# Mutating an antibody against a bacterial DUF4911 protein

The target was a bacterial DUF4911 domain-containing protein: MKEEQAKPVEIWVLCKVEKPLIFFLRYTLESHEGLAVPTTLPGGEGLVRIYTEEGRRKELEELLEALKKEIGLDILEWGSW

The starting binder was an antibody Fv: VH: QVQLVQSGAEVKKPGSSVKVSCKASGGTFSVLPLSWVRQAPGQGLEWMGWIIPSSGGTNYAQKFQGRVIITADESSNTAYMELNSLKSEDTAVYYCAKIIFRSIKVSGSSTLTISVIWGQGTMVTVSS VL: DIVLTQTPLSLPVSLGDQASISCRSSQSVDESDGYTFLHWYLQKPGQSPKLLIYKISNRASGVPDRFSGSGSGTDFTLKISRVEAEDLGVYFCSQDNFPEGTTFGAGTKLELK

Predicted starting complex, target first:
């Protein structure tokens, strides 16, 4: 039984941010409907992996660049499935 | 250099509403919270709620739930607090306050610094 | 539903005295959760509050080193090593929690004897 055939999440970006700022990062991403799925990594202080479609990569990059300036987010690496 | 400039003092009758504005100058509204805090004459500080201006998301103190509406207009860098069904005990100075987090790296270590910018306050007087 | 209890509510001092103000939280403050922070403010007459100490013990920019904060769990203290006239006013502790909001203590008035 497959209740959902989610669109494949093709790419991801690994970011680092101070722990209290994770809330604001997630809140901002979730307000951009369908843009990205953030996951906080266990064991890492402030590490967040953000999943998105290739077609939404540019929009996510622009948002993350704004967040670098505003909350000190570090973009560490991009990857793919 | 960010400053928060609030609208002017208001005198209101019981049962009416007030809407106070808070404009950021010298900077931009952001993903960081802006709070509204009030202080009745001779009394302490009372948090009313916060808004994240970029998303419009809010959270209100239980005491004000149902009476307060906090909004933001990101294009004008202005937040608003509307308080309805005014009573004499709502007479207070109303402040907006914005929390600024900064991550500073020194020798590979990062440190979270916090600053808070307050508006000048808006006196709202509720009297018959 | 967090309550911050400050003691004393009024603290008369002479200039040059050491002053100590207590803030007790109804729930433990664990800043390592990344969402809960304890701060201290000073409000001088006719002015907006000013942040003095953030995250229990960190002095805000421009705050003299005669101010210090300490504590853990439910018990927190603000100390002024040598009170100066510019230190007079009302001190508030606060606890921020970023989904829940902010709570303030009732304030401690630091005033001359």
């Amino acid at each position: 039984m497959k209740e959902e055939q989610a669109k494949p999440v093709e790419i991801w970006v690994l970011c680092k941010v101070e722990k209290p700022l994770i809330f604001f990062l997630r809140y901002t991403l979730e307000s951009h409907e369908g843009l990205a799925v953030p996951t906080t990594l266990p064991g890492g202080e402030g590490l967040v992996r953000i999943y998105t479609e290739e077609g939404r990569r540019k929009e996510l990059e622009e948002l993350l660049e704004a967040l670098k300036k505003e909350i000190g987010l570090d973009i560490l690496e991009w990857g793919s499935w | 250099q960010v400053q928060l400039v609030q609208s002017g003092a208001e005198v209101k009758k019981p049962g009416s509403s007030v809407k106070v504005s808070c404009k950021a100058s010298g900077g931009t509204f952001s993903v960081l919270p802006l709070s509204w805090v009030r202080q009745a004459p001779g009394q302490g500080l009372e948090w009313m709620g916060w808004i994240i201006p970029s998303s419009g998301g809010t959270n209100y103190a239980q005491k004000f739930q149902g009476r307060v509406i906090i909004t933001a207009d990101e294009s004008s860098n202005t937040a608003y607090m509307e308080l309805n069904s005014l009573k004499s005990e709502d007479t207070a100075v109303y402040y907006c306050a914005k929390i600024i987090f900064r991550s500073i790296k020194v020798s590979g270590s990062s440190t979270l610094t916090i600053s808070v910018i307050w508006g000048q306050g808006t006196m709202v007087t509720v009297s018959s | 539903d967090i309550v911050l209890t400050q003691t004393p509510l009024s603290l008369p001092v002479s200039l040059g005295d050491q002053a100590s103000i207590s803030c007790r939280s109804s729930q433990s403050v664990d800043e390592s959760d990344g969402y809960t922070f304890l701060h201290w403010y000073l409000q001088k007459p006719g002015q907006s509050p000013k942040l003095l100490i953030y995250k229990i013990s960190n002095r805000a920019s421009g705050v003299p080193d005669r101010f210090s904060g300490s504590g853990s769990g439910t018990d927190f203290t603000l100390k002024i090593s040598r009170v100066e006239a510019e230190d007079l006013g009302v001190y508030f502790c606060s606890q921020d929690n970023f989904p829940e909001g902010t709570t303030f203590g009732a304030g401690t008035k630091l005033e001359l004897k």

Numbering runs sequentially along each chain, not by an antibody scheme. All structures and binding outcomes here were computed predictions, and none was measured in an assay.

The site was mostly helical, with hydrophobic target residues (L21, F23, F24, Y27, L67, I71) alongside the acidic E18 and E70. Heavy-chain CDR-H1 hydrogen-bonded to target E70, CDR-H2 lay against Y27 and S31, and CDR-H3 reached E18, L21 and F24. Light-chain aromatics covered target F23 and F24. Each mutant was built from the incumbent, the best design so far.

## Heavy-chain S55R with light-chain Y35S and F98S

Following these mutations, the modelled complex showed impaired binding. Heavy-chain S55 (CDR-H2) had touched target S31, light-chain Y35 (CDR-L1) had met F23, and light-chain F98 (CDR-L3) had covered F23 and F24. No reliable pose emerged. Stripping aromatic rings from a hydrophobic patch may have hurt, but the arginine could also have contributed.

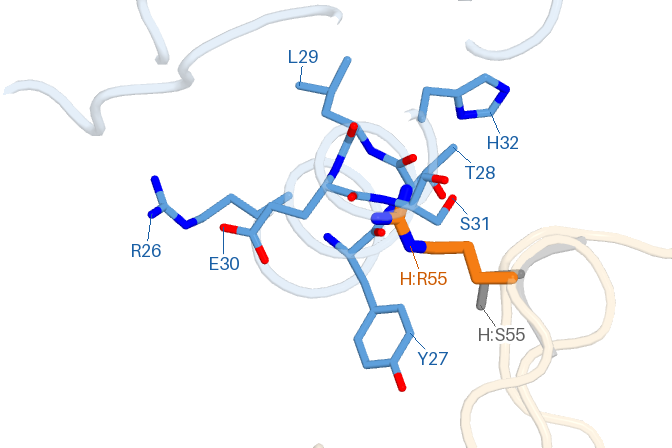
Heavy-chain S55R laid onto the earlier pose near target Y27 and S31, with the old side chain gray, the new one orange and target residues blue. Dashes in these pictures mark polar contacts in a single prediction; some don't hold up in repeat predictions, and the text doesn't count them.

## Heavy-chain L32W, F101A and K105L

The predicted effect of this trio on binding was detrimental. L32 (CDR-H1) had rested on target F24 and I71, and F101 (CDR-H3) on target L21 and F24, while K105 (CDR-H3) had no lasting contact. The mutant could not be placed with confidence. Enlarging one contacting side chain while shrinking another plausibly spoiled the fit.

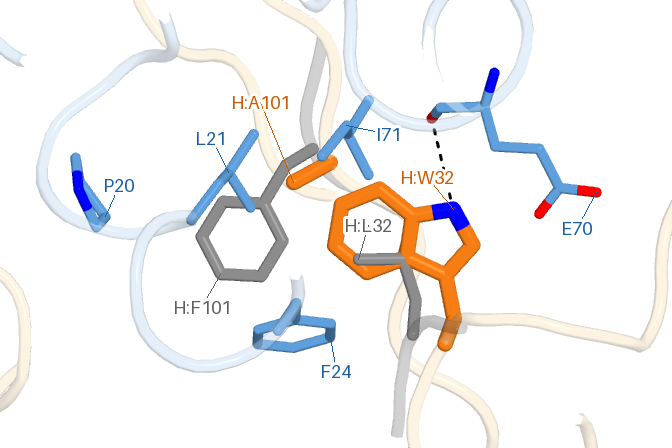
Heavy-chain L32W and F101A near target L21, F24 and I71.

## Heavy-chain S55P

With S55P, binding was predicted to be poorer. The serine had sat against target S31, and the new pose was uncertain. Proline restricts the backbone and removes its amide hydrogen, which may have distorted CDR-H2.

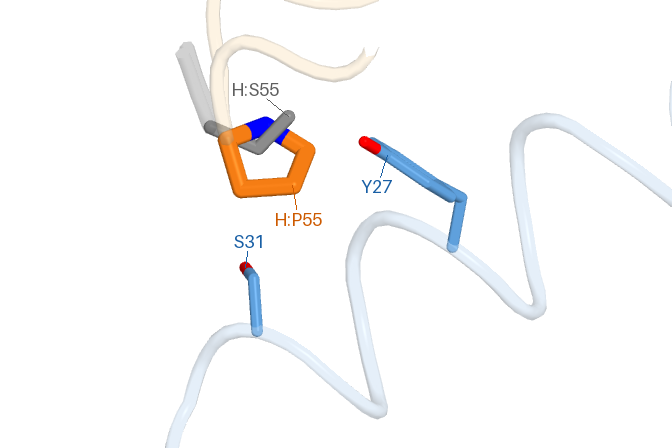
Heavy-chain S55P beside target Y27 and S31.

## Heavy-chain L32N

Benchmarked against the starting design, L32N ranked higher for predicted binding and became the incumbent. Where leucine had touched target F24 and I71, asparagine lay against E70 and hydrogen-bonded to it through its own backbone. Heavy-chain S54 also gained a hydrogen bond to target H32, although some packing on target F24 and P20 was lost elsewhere. A polar residue probably helped CDR-H1 settle beside the glutamate.

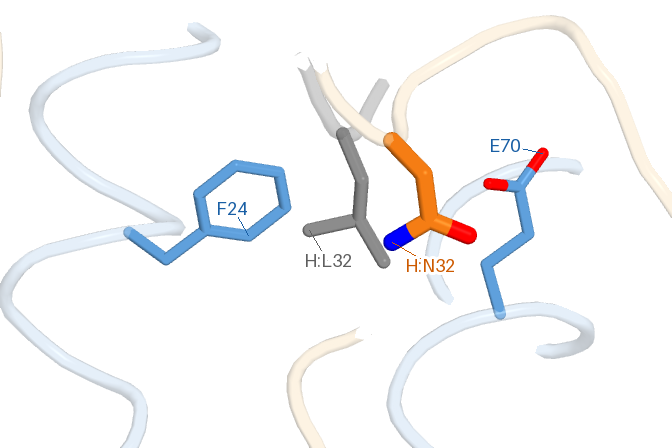
Heavy-chain L32N with target F24 and E70, the old binder laid onto the new pose.

## Heavy-chain G57E

The G57E mutant's affinity was estimated to be far lower than the incumbent's. This CDR-H2 glycine had made no consistent contact, and the mutant had no dependable pose, so contacts did not explain the drop.

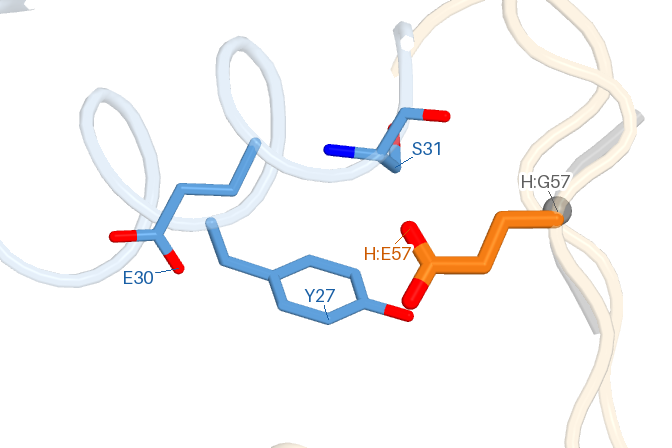
Heavy-chain G57E laid onto the earlier pose near target Y27, E30 and S31.

## Heavy-chain S103Y

In the S103Y mutant, predicted recognition of the target was far poorer than in the incumbent. The small CDR-H3 serine had fitted against target E18 and L21. A rigid aromatic ring may have been hard to accommodate there, though no trustworthy pose was available to check.

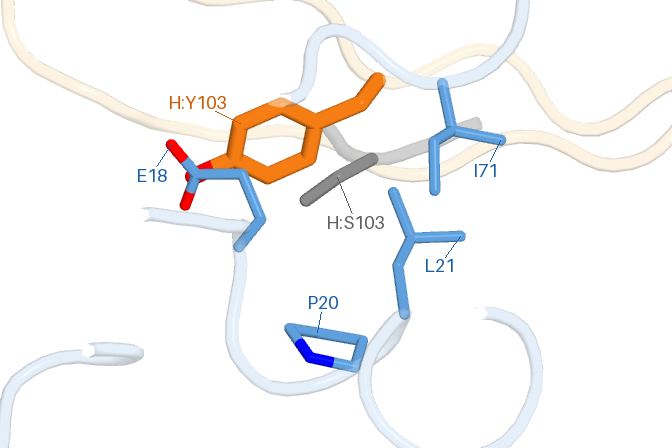
Heavy-chain S103Y laid onto the earlier pose near target E18, P20, L21 and I71.

## Heavy-chain S54F

Following S54F, the modelled complex showed improved binding, and the mutation joined L32N in the incumbent. This CDR-H2 position traded its hydrogen bond to target H32 for packing against H32, E62, L63 and A66. Elsewhere, CDR-H3 gained contact with target P20 and light-chain D33 with F23, while heavy-chain P33 left F24. The gain could have come from the ring burying more surface or from these wider adjustments.

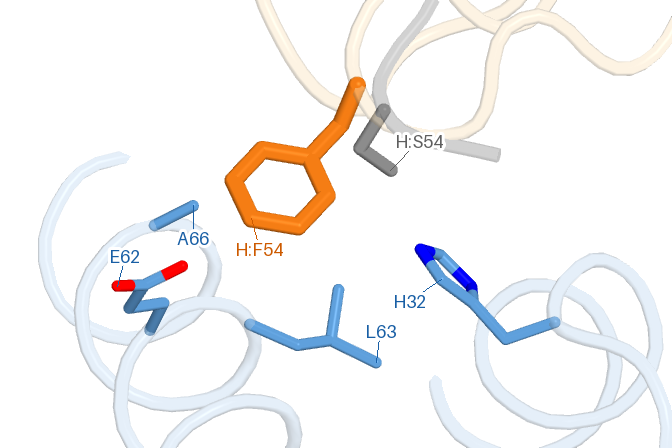
Heavy-chain S54F among target H32, E62, L63 and A66.

## Light-chain P99I

The computed effect of P99I on binding was strongly detrimental. The CDR-L3 proline had leaned on target Y27, whereas isoleucine found no stable partner. Heavy-chain V31, N32 and F54 also lost packing on target T28, E70 and A66, respectively, and new contacts with target F23 and F24 did not compensate. Proline's rigidity may have helped position the wider interface.

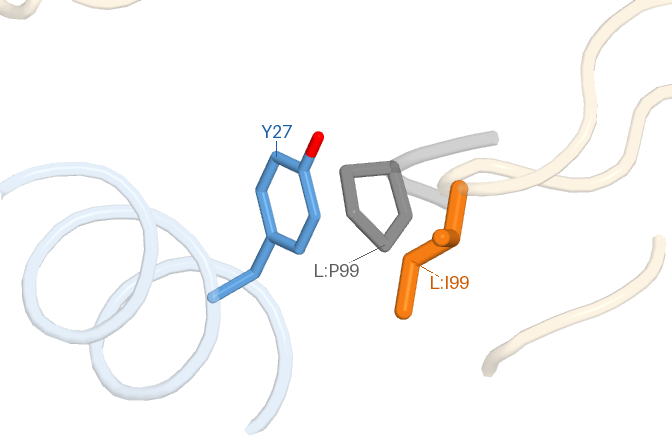
Light-chain P99I beside target Y27.

## Heavy-chain F101D and S103Q with light-chain P99V

With these mutations, binding was expected to be far poorer. Heavy-chain F101 had contacted target F23 and F24, heavy-chain S103 had met E18, P20 and L21, and light-chain P99 had touched Y27. The new arrangement was unresolved. Placing a charge against aromatic rings and losing the proline again were both plausible causes.

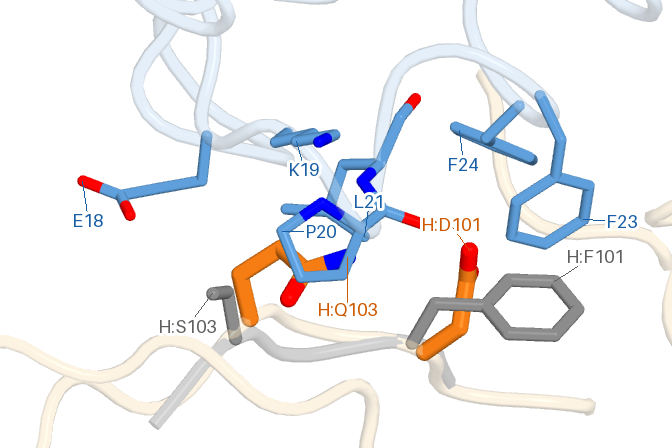
Heavy-chain F101D and S103Q laid onto the earlier pose near target E18, L21, F23 and F24.

## Heavy-chain G57E and S103R with light-chain Y35W

Benchmarked against the incumbent, this mutant ranked far higher for predicted binding, and all three mutations were carried forward.

The pose shifted. Heavy-chain S103 had touched target E18, P20 and L21. The arginine instead stretched along target K16, V17, E18 and G72 and formed salt bridges with E18 and D74, which presumably outweighed the nearby positive charge of K16. Heavy-chain E57 packed against target Y27 and hydrogen-bonded to it, contacts glycine had lacked.

Light-chain Y35 had touched target F23 and hydrogen-bonded to the P20 backbone. Tryptophan laid its larger ring on target L21 and F24 and bonded to P20 backbone to backbone. Heavy-chain F29 and S30 gained backbone hydrogen bonds to target E70, while heavy-chain V31 exchanged target F24 and T28 for A66.

No single mutation could take the credit. G57E alone had fared badly in an earlier incumbent, so its effect probably depended on its surroundings.

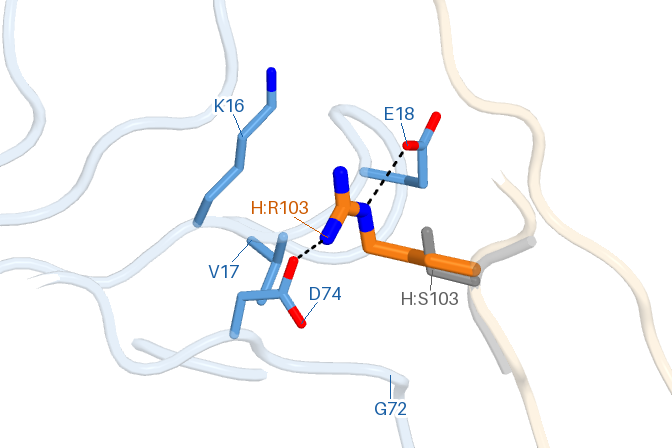
Heavy-chain S103R with target K16, V17, E18, G72 and D74, the old binder laid onto the new pose.

## Light-chain L38F

The L38F mutant's affinity was estimated to be close to that of the incumbent, which stayed in place. Neither side chain at this CDR-L1 position engaged the target steadily.

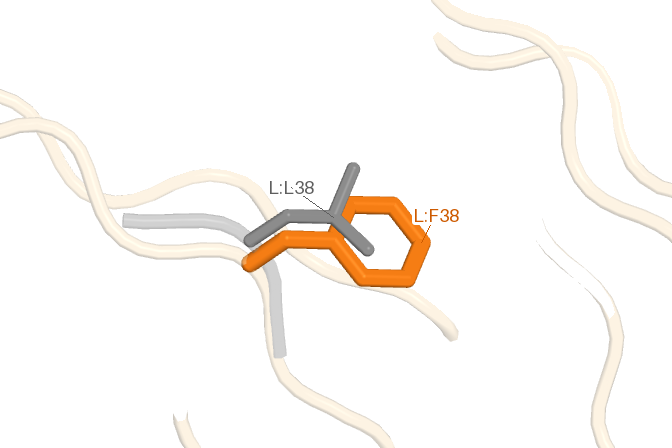
Light-chain L38F, with no target residue close enough to draw.

## Heavy-chain S30H and T111P with light-chain F37P

In this mutant, modelled recognition was far poorer than in the incumbent. The backbone of heavy-chain S30 (CDR-H1) had bonded to target E70, heavy-chain T111 (CDR-H3) had grazed E18, and light-chain F37 (CDR-L1) had rested on P20. No convincing pose remained. The prolines may have bent their loops, though the histidine could not be ruled out.

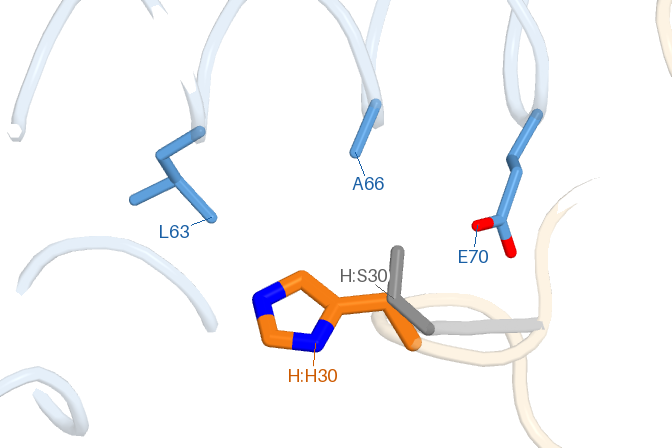
Heavy-chain S30H near target L63, A66 and E70.

## Heavy-chain R103K and S110I with light-chain F98Y

Following these mutations, the complex showed severely impaired predicted binding. Heavy-chain R103 had bridged target E18 and D74, heavy-chain S110 (CDR-H3) had hydrogen-bonded to E18, and light-chain F98 had covered F23, F24 and Y27. The pose was too uncertain to read, but each change had a possible cost: lysine lacks arginine's forked bonding group, isoleucine has no hydroxyl, and tyrosine adds one to a hydrophobic contact.

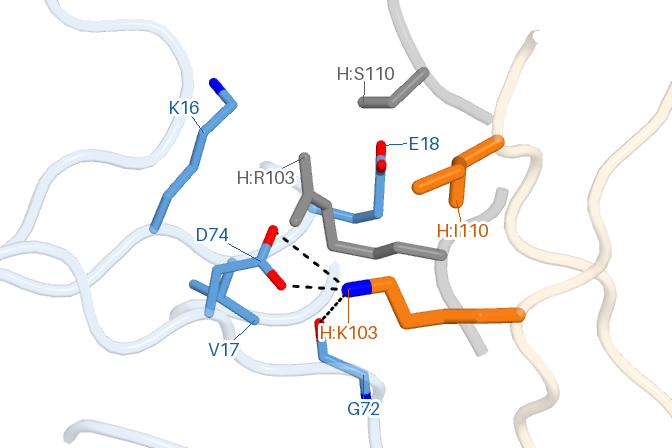
Heavy-chain R103K and S110I near target K16, E18 and D74.

## Light-chain T36N

The predicted effect of T36N on binding was neutral, and it was not kept. This CDR-L1 position made no persistent target contact before or after.

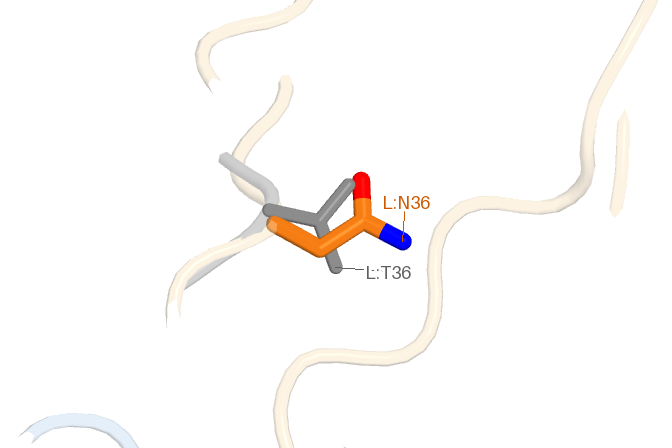
Light-chain T36N, with no target residue near enough to show.

## Heavy-chain F54A

With F54A, binding was expected to be comparable, so the incumbent stood. Alanine gave up the ring's contacts with target H32 and L63. Phenylalanine had helped earlier but had apparently become dispensable in the shifted pose.

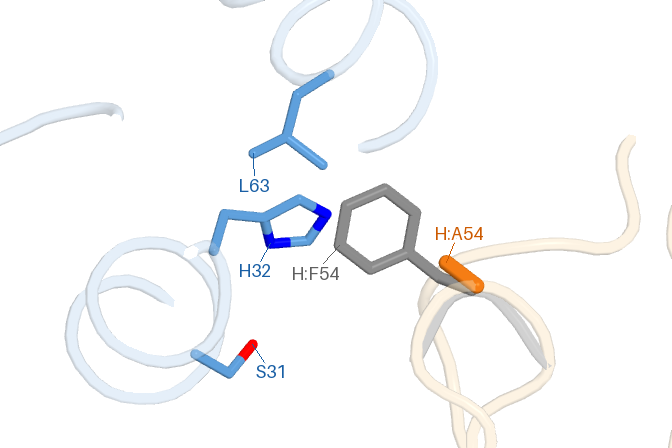
Heavy-chain F54A near target S31, H32 and L63.

## Heavy-chain F29L

Against the incumbent, F29L ranked about equally for predicted binding and was not adopted. This CDR-H1 position lost its backbone hydrogen bond to target E70, and heavy-chain T28 let go of K69 and E70. A new hydrogen bond from heavy-chain S30 to target E70 may have compensated.

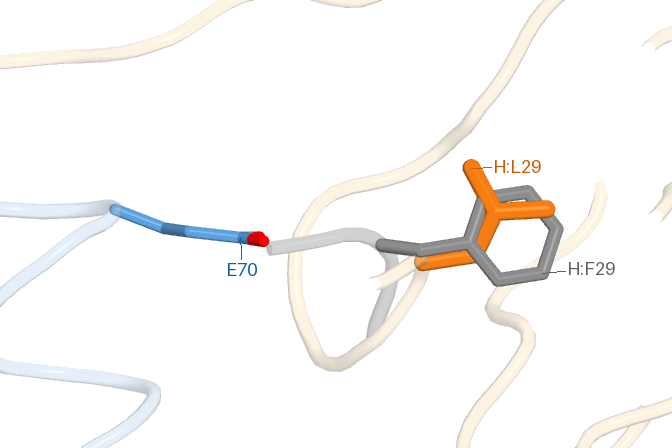
Heavy-chain F29L beside target E70.

## The final design and what the target wanted

The best design carried heavy-chain L32N, S54F, G57E and S103R with light-chain Y35W, and ranked far above the start for predicted binding: VH: QVQLVQSGAEVKKPGSSVKVSCKASGGTFSVNPLSWVRQAPGQGLEWMGWIIPFSGETNYAQKFQGRVIITADESSNTAYMELNSLKSEDTAVYYCAKIIFRRIKVSGSSTLTISVIWGQGTMVTVSS VL: DIVLTQTPLSLPVSLGDQASISCRSSQSVDESDGWTFLHWYLQKPGQSPKLLIYKISNRASGVPDRFSGSGSGTDFTLKISRVEAEDLGVYFCSQDNFPEGTTFGAGTKLELK

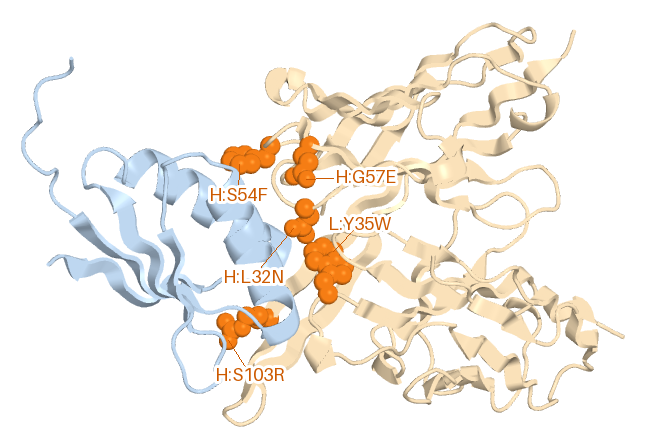
The final complex, with the target pale blue, the binder pale orange and the mutated side chains as orange spheres.

The predictions favored polar partners for the target's acidic residues. Heavy-chain positions 28 to 32 surrounded target E70 with hydrogen bonds, largely from the backbone, with asparagine preferred over leucine at 32. Heavy-chain K98 added a salt bridge there. Arginine at heavy-chain 103 paired with target E18 and D74, supported by serine at 110, while glutamate at heavy-chain 57 bonded to target Y27.

They also favored aromatic cover for the hydrophobic patch: heavy-chain F101 on target L21 and I71, and light-chain W35, F37 and F98 across target P20, L21, F23, F24 and Y27. Heavy-chain E57 and R103 and light-chain W35 were supported only as a set. Heavy-chain 29 and 54 and light-chain 36 and 38 tolerated the substitutions tried in the final design.

The predictions argued against adding prolines to the contacting loops, replacing light-chain P99, or putting tyrosine at heavy-chain 103. Swapping the aromatics on the hydrophobic patch for small or charged residues was also disfavored, though that evidence came only from combined mutations.